The target was 2,3-diketo-5-methylthio-1-phosphopentane phosphatase from Enterococcus. The site addressed was a stretch of helices, strands and loops that mixed charged and polar side chains with small hydrophobic patches.

Target sequence: MKKLNESVRYKFVIDFDGTISINDSTTMLAETYIPELHQAYLSDIRQKKISVRTYIKEQLEAIRISKEEFICTLQENMLIDLSFKNFLIKEWDFVIVSAGTCQNVYYSLKGEGMSIPNERVISNQLIFADGKMTVEHPQLFYDQENGVDKAKVIRSYQKQGYQVIFIGDSISDFEGSKAADIVYAKKGQQLSDYLNKQGLPFIEYQDFNEIIEHVQTYIATLR

The starting design was a 63-residue minibinder: MDKDFYGLSPLEGQTLIYLEGAKDYLRAVLENPDGEDAEEEIKEAIEYIKEARKTFKKAIAMR

Predicted structure:
Amino acid sequence: MKKLNESVRYKFVIDFDGTISINDSTTMLAETYIPELHQAYLSDIRQKKISVRTYIKEQLEAIRISKEEFICTLQENMLIDLSFKNFLIKEWDFVIVSAGTCQNVYYSLKGEGMSIPNERVISNQLIFADGKMTVEHPQLFYDQENGVDKAKVIRSYQKQGYQVIFIGDSISDFEGSKAADIVYAKKGQQLSDYLNKQGLPFIEYQDFNEIIEHVQTYIATLR
Amino acid sequence: MDKDFYGLSPLEGQTLIYLEGAKDYLRAVLENPDGEDAEEEIKEAIEYIKEARKTFKKAIAMR
């Protein structure tokens, strides 16, 4: 009787805002262009009167700027964890999953010289037409509360035969963290505090260099 | 539109995500064709192909 040769395929699923970036891209744009309206949206989301999806969509759609100004503002004001560049050099199999938009992700990273293929980003779409921005949600991974169902993305890759390594920072990442096979949670952020209080397994990190080092030490097939 | 460094718009990138997912579901079937999940994996692959087609048509319409 011959045993089948088995190899483990890994896929990294990585949150963007607060994980790869230090600041939140939608919040930064809203503070810049609609500061008074932003305060109302901030109050409403803190009081749980609106969803994350509504917070992102309605604020982006209220902003009236050109595509050129959108790009310049992201490139000038987004703070990126530059250790992510070292992660990219590893050429591991990854996707970025973001409740924002593909354009928020792409132009924020391009400002730091990081060119991410659009086939590596799962997020909403931002459409520029007639002097306004419109957010469109993809059907396959749509979530009414968060815009993008990160847990469904993770479970879909698991069904496709991957072990999924999730990297995140906020409480909105909790359901994704429960679904994933391995979880890295940013130190001193909501997700790590919550997972710790719930007694759920995770690896704490400060930057991507720590993730790379841990992966290479403990996940032998990625060495 | 918003073409990345490789010449793909975000919708074209999303189309490729769906096609790769369909391929990966079919790989899972090939690795265990008699498994209890094989039929569902095939149905998922078909759904990903349907979404890829819709996304591609939308990408073309927005050129």
């Amino acid at each position: 009787m011959k045993k089948l040769n088995e190899s483990v395929r890994y896929k990294f699923v990585i949150d963007f805002d607060g994980t790869i970036s230090i600041n939140d891209s939608t919040t930064m744009l809203a503070e810049t262009y609609i500061p008074e309206l932003h305060q109302a949206y901030l109050s409403d989301i803190r009081q749980k009167k609106i969803s994350v999806r509504t917070y992102i969509k309605e604020q982006l759609e209220a902003i009236r700027i050109s595509k050129e100004e959108f790009i310049c503002t992201l490139q000038e004001n987004m703070l990126i964890d530059l250790s992510f560049k070292n992660f990219l050099i590893k050429e591991w199999d990854f996707v970025i999953v973001s409740a924002g938009t593909c354009q928020n992700v792409y132009y924020s990273l391009k400002g730091e010289g990081m060119s991410i293929p659009n086939e590596r980003v799962i997020s909403n779409q931002l459409i520029f037409a007639d002097g306004k921005m419109t957010v469109e949600h993809p059907q396959l991974f749509y979530d009414q509360e968060n815009g993008v169902d990160k847990a469904k993305v993770i479970r879909s890759y698991q069904k496709q035969g991957y072990q999924v390594i999730f990297i995140g920072d906020s409480i909105s990442d909790f359901e994704g963290s429960k679904a994933a096979d391995i979880v890295y949670a940013k130190k001193g952020q909501q997700l790590s505090d919550y997972l710790n209080k719930q007694g759920l397994p995770f690896i704490e990190y400060q930057d991507f260099n720590e993730i790379i080092e841990h992966v290479q030490t403990y996940i032998a097939t990625l060495r | 539109m918003d073409k990345d460094f490789y010449g793909l718009s975000p919708l074209e990138g999303q189309t490729l995500i769906y096609l790769e997912g369909a391929k990966d579901y079919l790989r899972a079937v090939l690795e265990n064709p008699d498994g209890e999940d094989a039929e569902e994996e095939i149905k998922e692959a078909i759904e990903y192909i349907k979404e890829a087609r819709k996304t591609f048509k939308k990408a073309i319409a927005m050129r």

The binder's N-terminal loop lay along target Lys67, Tyr107, Pro117 and Asn118. Its first helix ran past target Glu119, Ile122 and Gln125 toward Lys159, Gln160 and Arg9, and its second helix met target Leu140, Glu136 and Ile127. All structures and binding effects here were computed rather than measured, and they could be mistaken.

## Glu41 to Lys

Benchmarked against the starting design, the Glu41 to Lys mutant ranked far higher for predicted binding. This position in the second helix only grazed target Lys159 with either side chain, so its own contacts did not explain the gain. The binder shifted, however, and its Asp4 left target Asn118 to form a salt bridge with target Lys67 and hydrogen bonds with Gln103 and Tyr107. Binder Leu8 also lost its backbone hydrogen bond to target Asn118. The benefit may have come from this repositioning. Lys41 was carried forward.

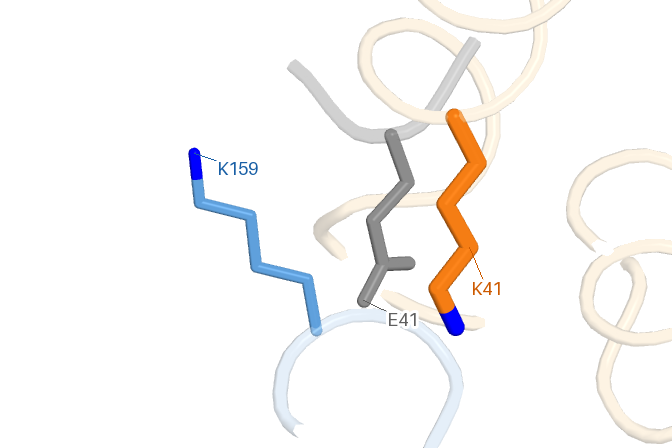
Glu41 to Lys beside target Lys159, with the old side chain in gray, the new one in orange and the target residue in blue. These views use one predicted model apiece and draw its polar contacts as dashes; the description keeps to bonds found in a majority of the models.

## Asp24 to Phe

Once Asp24 was replaced by Phe, the design became a much weaker predicted binder than the best design so far. The aspartate, in the first helix, had lightly touched target Tyr157 and Gln160. The ring packed against Gln160, but the binder moved and the contacts of its N-terminal loop were rearranged. A bulky hydrophobic group probably fitted poorly at this fairly polar spot. Asp24 was kept.

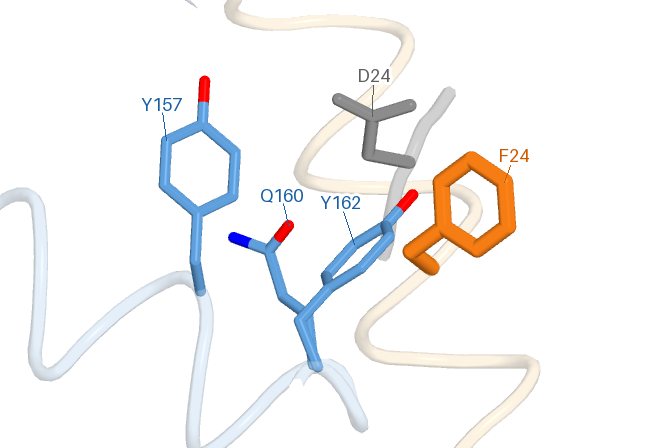
Asp24 to Phe, with target Tyr157, Gln160 and Tyr162.

## Tyr25 to Ser

Tyr25 to Ser versus the best design so far gave a large predicted advantage to the existing design. From the first helix, the tyrosine had rested against target Gln160 and hydrogen bonded to Ser156. Serine made a hydrogen bond to Gln160 instead, and the binder changed position. Keeping a hydroxyl was apparently no substitute for the reach and packing surface of the ring, and Tyr25 stayed.

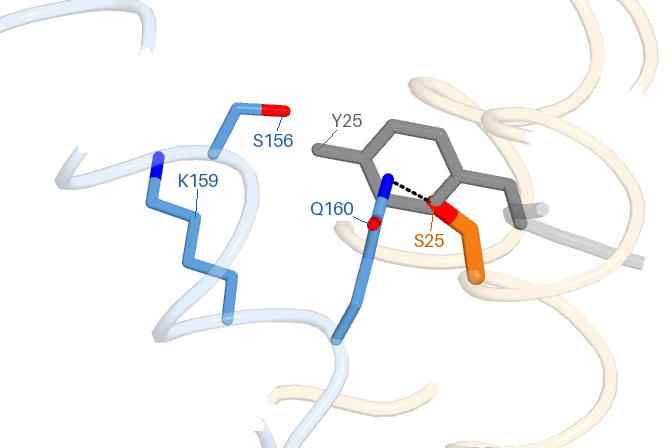
Tyr25 to Ser, with target Ser156, Lys159 and Gln160.

## Asp2 to Ile

Following the replacement of Asp2 by Ile, the modelled complex was less stable than that of the best design so far. In the N-terminal loop, Asp2 had formed a salt bridge with target Lys67 and had lain against target Phe128, hydrogen bonding to its backbone. Isoleucine merely brushed target Lys67 and Glu68. A hydrocarbon side chain can supply neither polar interaction, which likely accounted for the decline. Asp2 was retained.

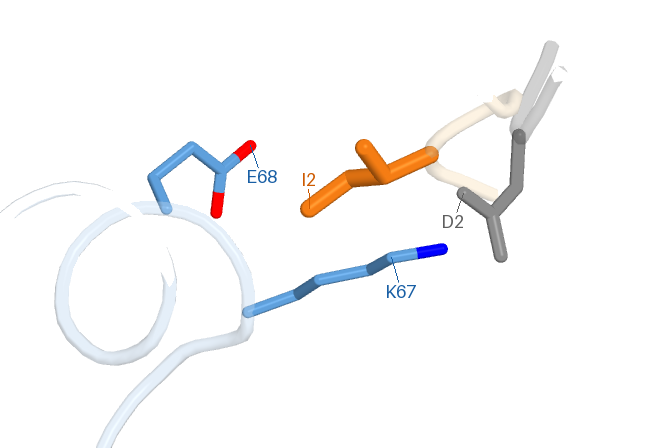
Asp2 to Ile near target Lys67 and Glu68, with the old binder laid onto the new pose.

## Leu11 to Ala

With Leu11 changed to Ala, predicted binding appeared diminished relative to the best design so far. The leucine, near the start of the first helix, had packed against target Ile127 and Glu136, whereas alanine had no lasting contact with the target. A methyl group was presumably too short to cover these strand residues. The replacement was dropped.

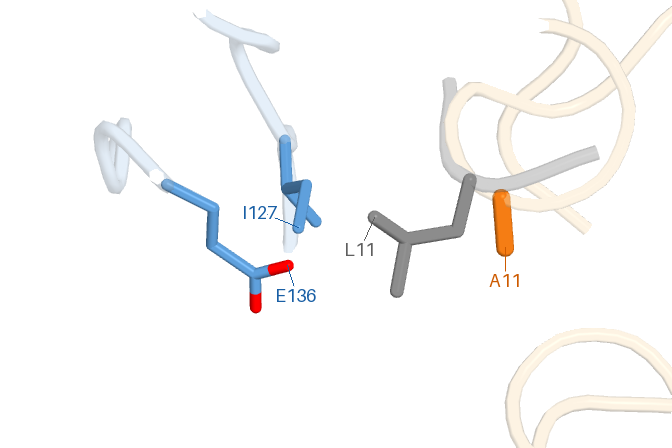
Leu11 to Ala, with target Ile127 and Glu136.

## Glu44 to Asp

Compared with the best design so far, the Glu44 to Asp mutant ranked higher for predicted binding. Glutamate at this position in the second helix had made only marginal contact with target Lys159, while aspartate formed a salt bridge with it. The charge was unchanged, so the shorter side chain probably placed its carboxylate better.

The binder also shifted, which may have contributed. Its Asp4 gave up the bonds to target Lys67, Gln103 and Tyr107, while its Asp2 and Lys3 gained backbone hydrogen bonds to target Asn118 and Tyr106, respectively. Asp44 was carried forward together with Lys41.

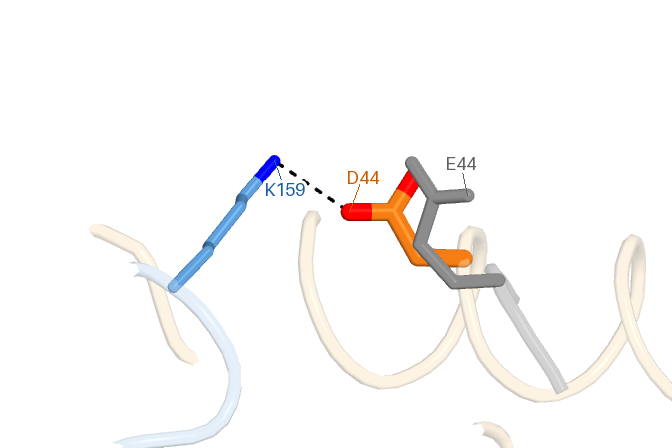
Glu44 to Asp, with target Lys159.

## Met62 to Lys

Once Met62 to Lys was introduced, the binder was predicted to be neither tighter nor weaker than the best design so far. At the end of the second helix, lysine preserved methionine's packing against target Ile127 and added a salt bridge to target Glu136. Exposed ion pairs often yield little because both partners must shed water, and that may have applied here. Met62 remained.

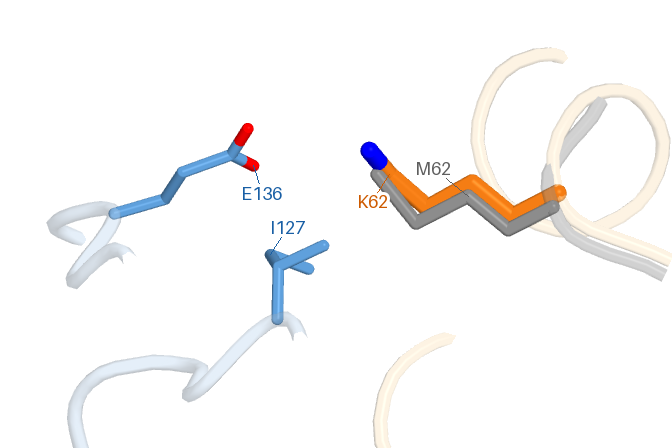
Met62 to Lys, with target Ile127 and Glu136.

## Glu40 to Asp

Glu40 to Asp against the best design so far was roughly a tie in predicted binding. The glutamate, in the second helix, had packed against target Lys159 and formed a salt bridge with it, but aspartate scarcely reached it. The lost pair may have been dispensable because binder Asp44 already offered that lysine a negative partner. Glu40 was left in place.

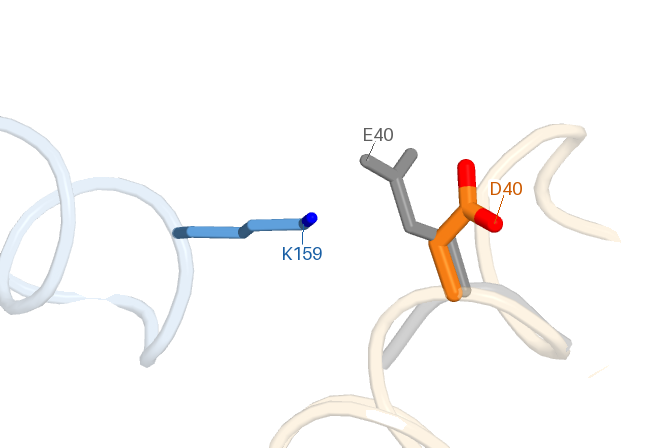
Glu40 to Asp, with target Lys159.

## Leu11 to Asn

After Leu11 was changed to Asn, the computed complex was far less stable than that of the best design so far. In that design the leucine rested on target Gln125, whereas asparagine only skimmed target Ile127 and Glu136. The binder moved, and its Asp2 lost the salt bridge to target Lys67 along with contacts to Tyr107 and Asn118. Since asparagine is close to leucine in size but polar, this result and the alanine mutant suggested a need for both bulk and hydrophobicity. Leu11 was kept.

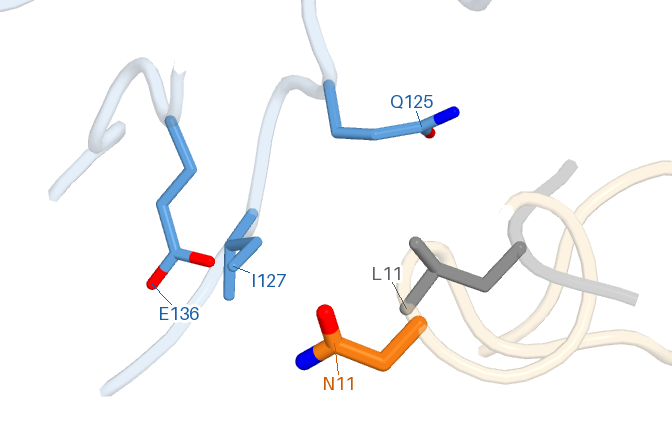
Leu11 to Asn, with target Gln125, Ile127 and Glu136.

## Ile17 to Asn

In the presence of Ile17 to Asn, predicted binding appeared unaffected relative to the best design so far. Both side chains packed from the first helix against target Glu119 and Ile122, and asparagine added a hydrogen bond to the Glu119 backbone. Binder Arg27 also gained one to the backbone of target Gln160. These bonds may have just offset the loss of hydrophobic character. Ile17 stayed.

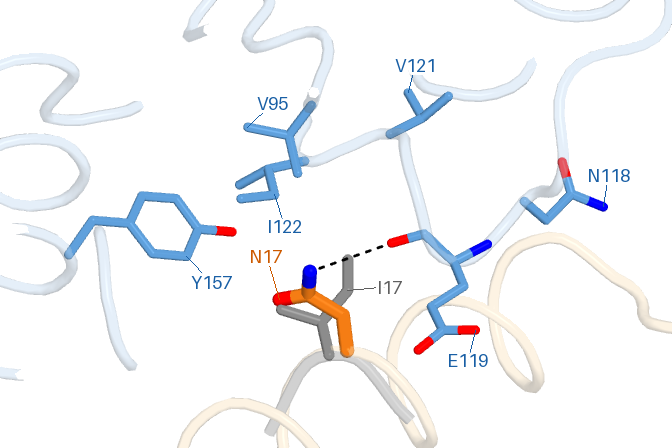
Ile17 to Asn, with surrounding target residues including Asn118, Glu119, Val121 and Ile122.

## Gly21 to Gln

Set against the best design so far, the Gly21 to Gln mutant ranked far lower for predicted binding. Glycine, midway along the first helix, had hardly touched target Gln160. Glutamine hydrogen bonded to target Ser156, Tyr157 and Gln160 and packed against Tyr157, so the contacts alone did not explain the fall. One possibility was that a long polar side chain cost more in crowding and lost hydration than its bonds returned. Gly21 was retained.

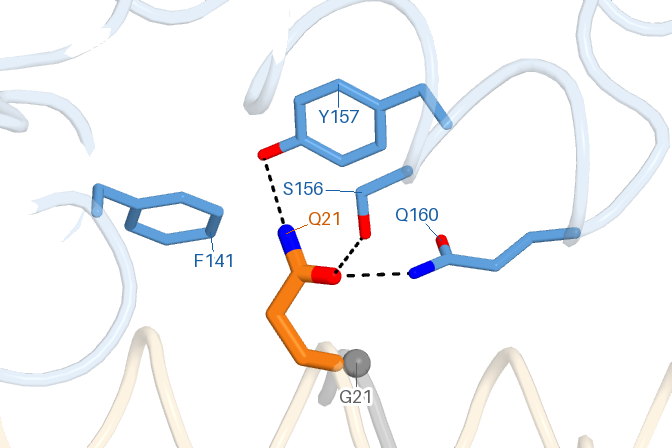
Gly21 to Gln, with target Phe141, Ser156, Tyr157 and Gln160.

## Met1 to Val

With Met1 replaced by Val, the binder was expected to hold about as tightly as the best design so far. The terminal methionine had made only glancing contact with target Lys67, Tyr106 and Tyr107, and valine did the same with Lys67 alone. Neither side chain seemed to contribute much, and the replacement was not adopted.

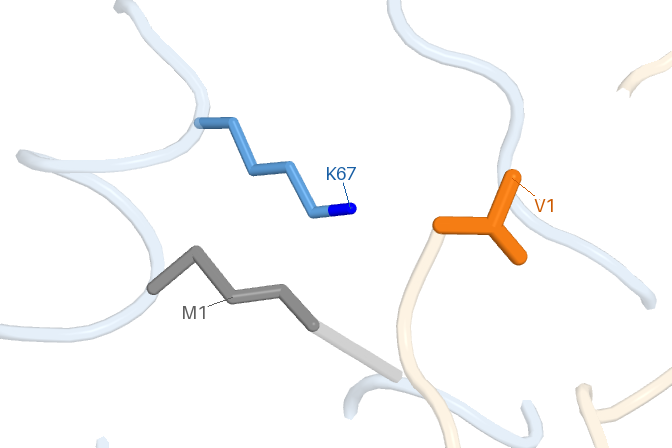
Met1 to Val near target Lys67, with the old binder laid onto the new pose.

## Met62 to Glu

Between the Met62 to Glu mutant and the best design so far, predicted binding came out about even. Glutamate gave up most of methionine's packing against target Ile127. With positive, negative and uncharged side chains all faring alike, this end of the second helix probably carried little of the interface. Met62 again remained.

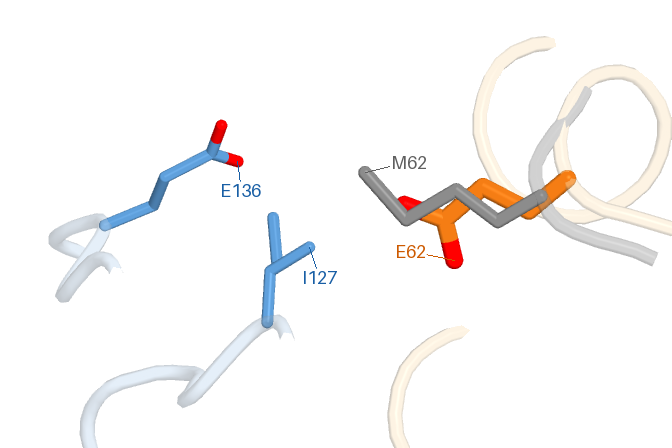
Met62 to Glu, with target Ile127 and Glu136.

## Lys54 to Gln

Following the Lys54 to Gln replacement, the modelled complex was about as stable as that of the best design so far. Neither side chain at this position in the second helix engaged the target consistently, which likely explained why removing the charge made little difference. Lys54 was kept.

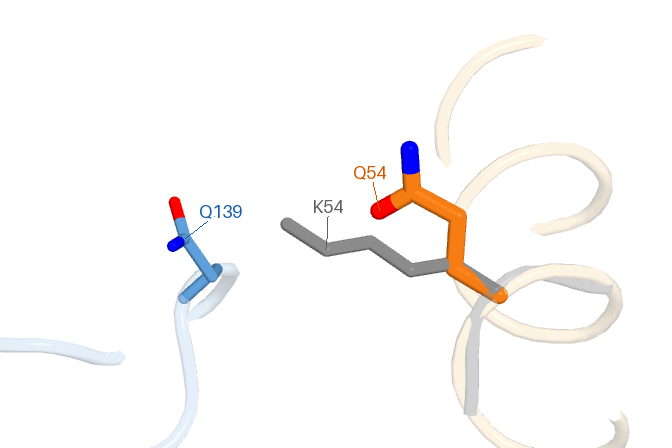
Lys54 to Gln, with target Gln139.

## Lys3 to Trp

With Lys3 changed to Trp, computed binding appeared essentially the same as for the best design so far. In the N-terminal loop, Lys3 had made a backbone hydrogen bond to target Tyr106. Tryptophan lost that bond and found no stable contact for its ring, suggesting that the interface depended little on this position. The replacement was not carried forward.

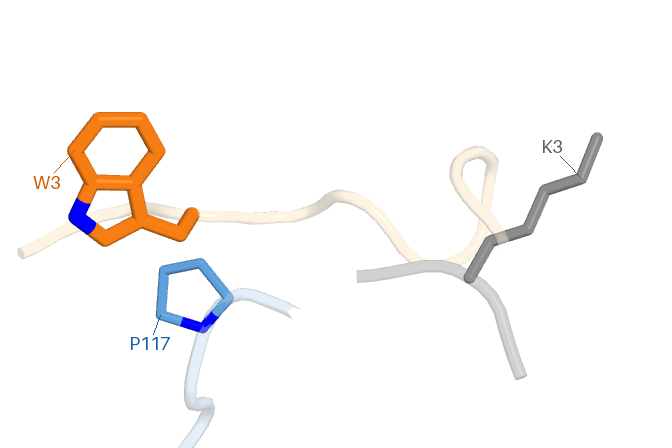
Lys3 to Trp near target Pro117, with the old binder laid onto the new pose.

## The resulting design

The best design overall combined Glu41 to Lys with Glu44 to Asp. It ranked far above the starting design for predicted binding, and its interface was modelled with confidence.

Final sequence: MDKDFYGLSPLEGQTLIYLEGAKDYLRAVLENPDGEDAEEKIKDAIEYIKEARKTFKKAIAMR

In this model, binder Glu40 and Asp44 both formed salt bridges with target Lys159, while binder Lys41 packed against that residue and hydrogen bonded to its backbone. At the other end of the site, binder Asp2 paired with target Lys67 and hydrogen bonded to Gln103, Tyr107 and Asn118.

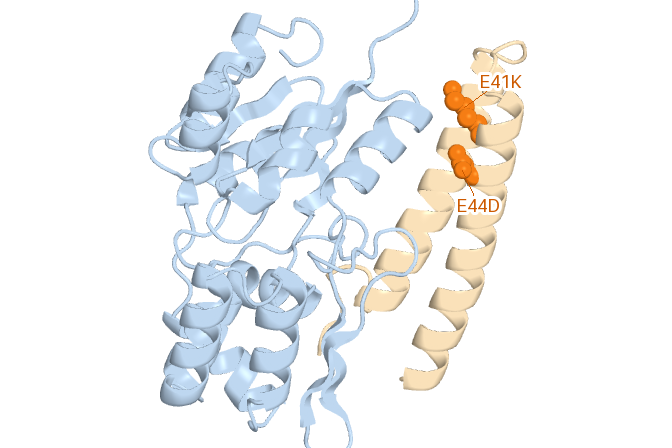
The whole final complex, with the target in pale blue, the binder in pale orange and the side chains that differ from the start as orange spheres.

## What the target wanted from a binder

Around target Lys159 and Gln160, the predictions favored lysine over glutamate at binder position 41, a short acidic side chain at 44, and tyrosine at 25. Elsewhere they favored a bulky hydrophobic residue at binder position 11, facing target Gln125 and Ile127, and a carboxylate at position 2, facing target Lys67. Binder Tyr18 and Tyr48 covered target Leu140, and binder Glu31 and Lys58 paired with target Arg9 and Glu136, but their importance was not tested.

Binder positions 1, 3, 17, 40, 54 and 62 tolerated the replacements tried without improving. The predictions argued against removing the charge at 2, using a small or polar residue at 11, trading the ring at 25 for serine, or exchanging Asp24 for a large aromatic. They also strongly preferred glycine to glutamine at 21, despite the hydrogen bonds that glutamine added.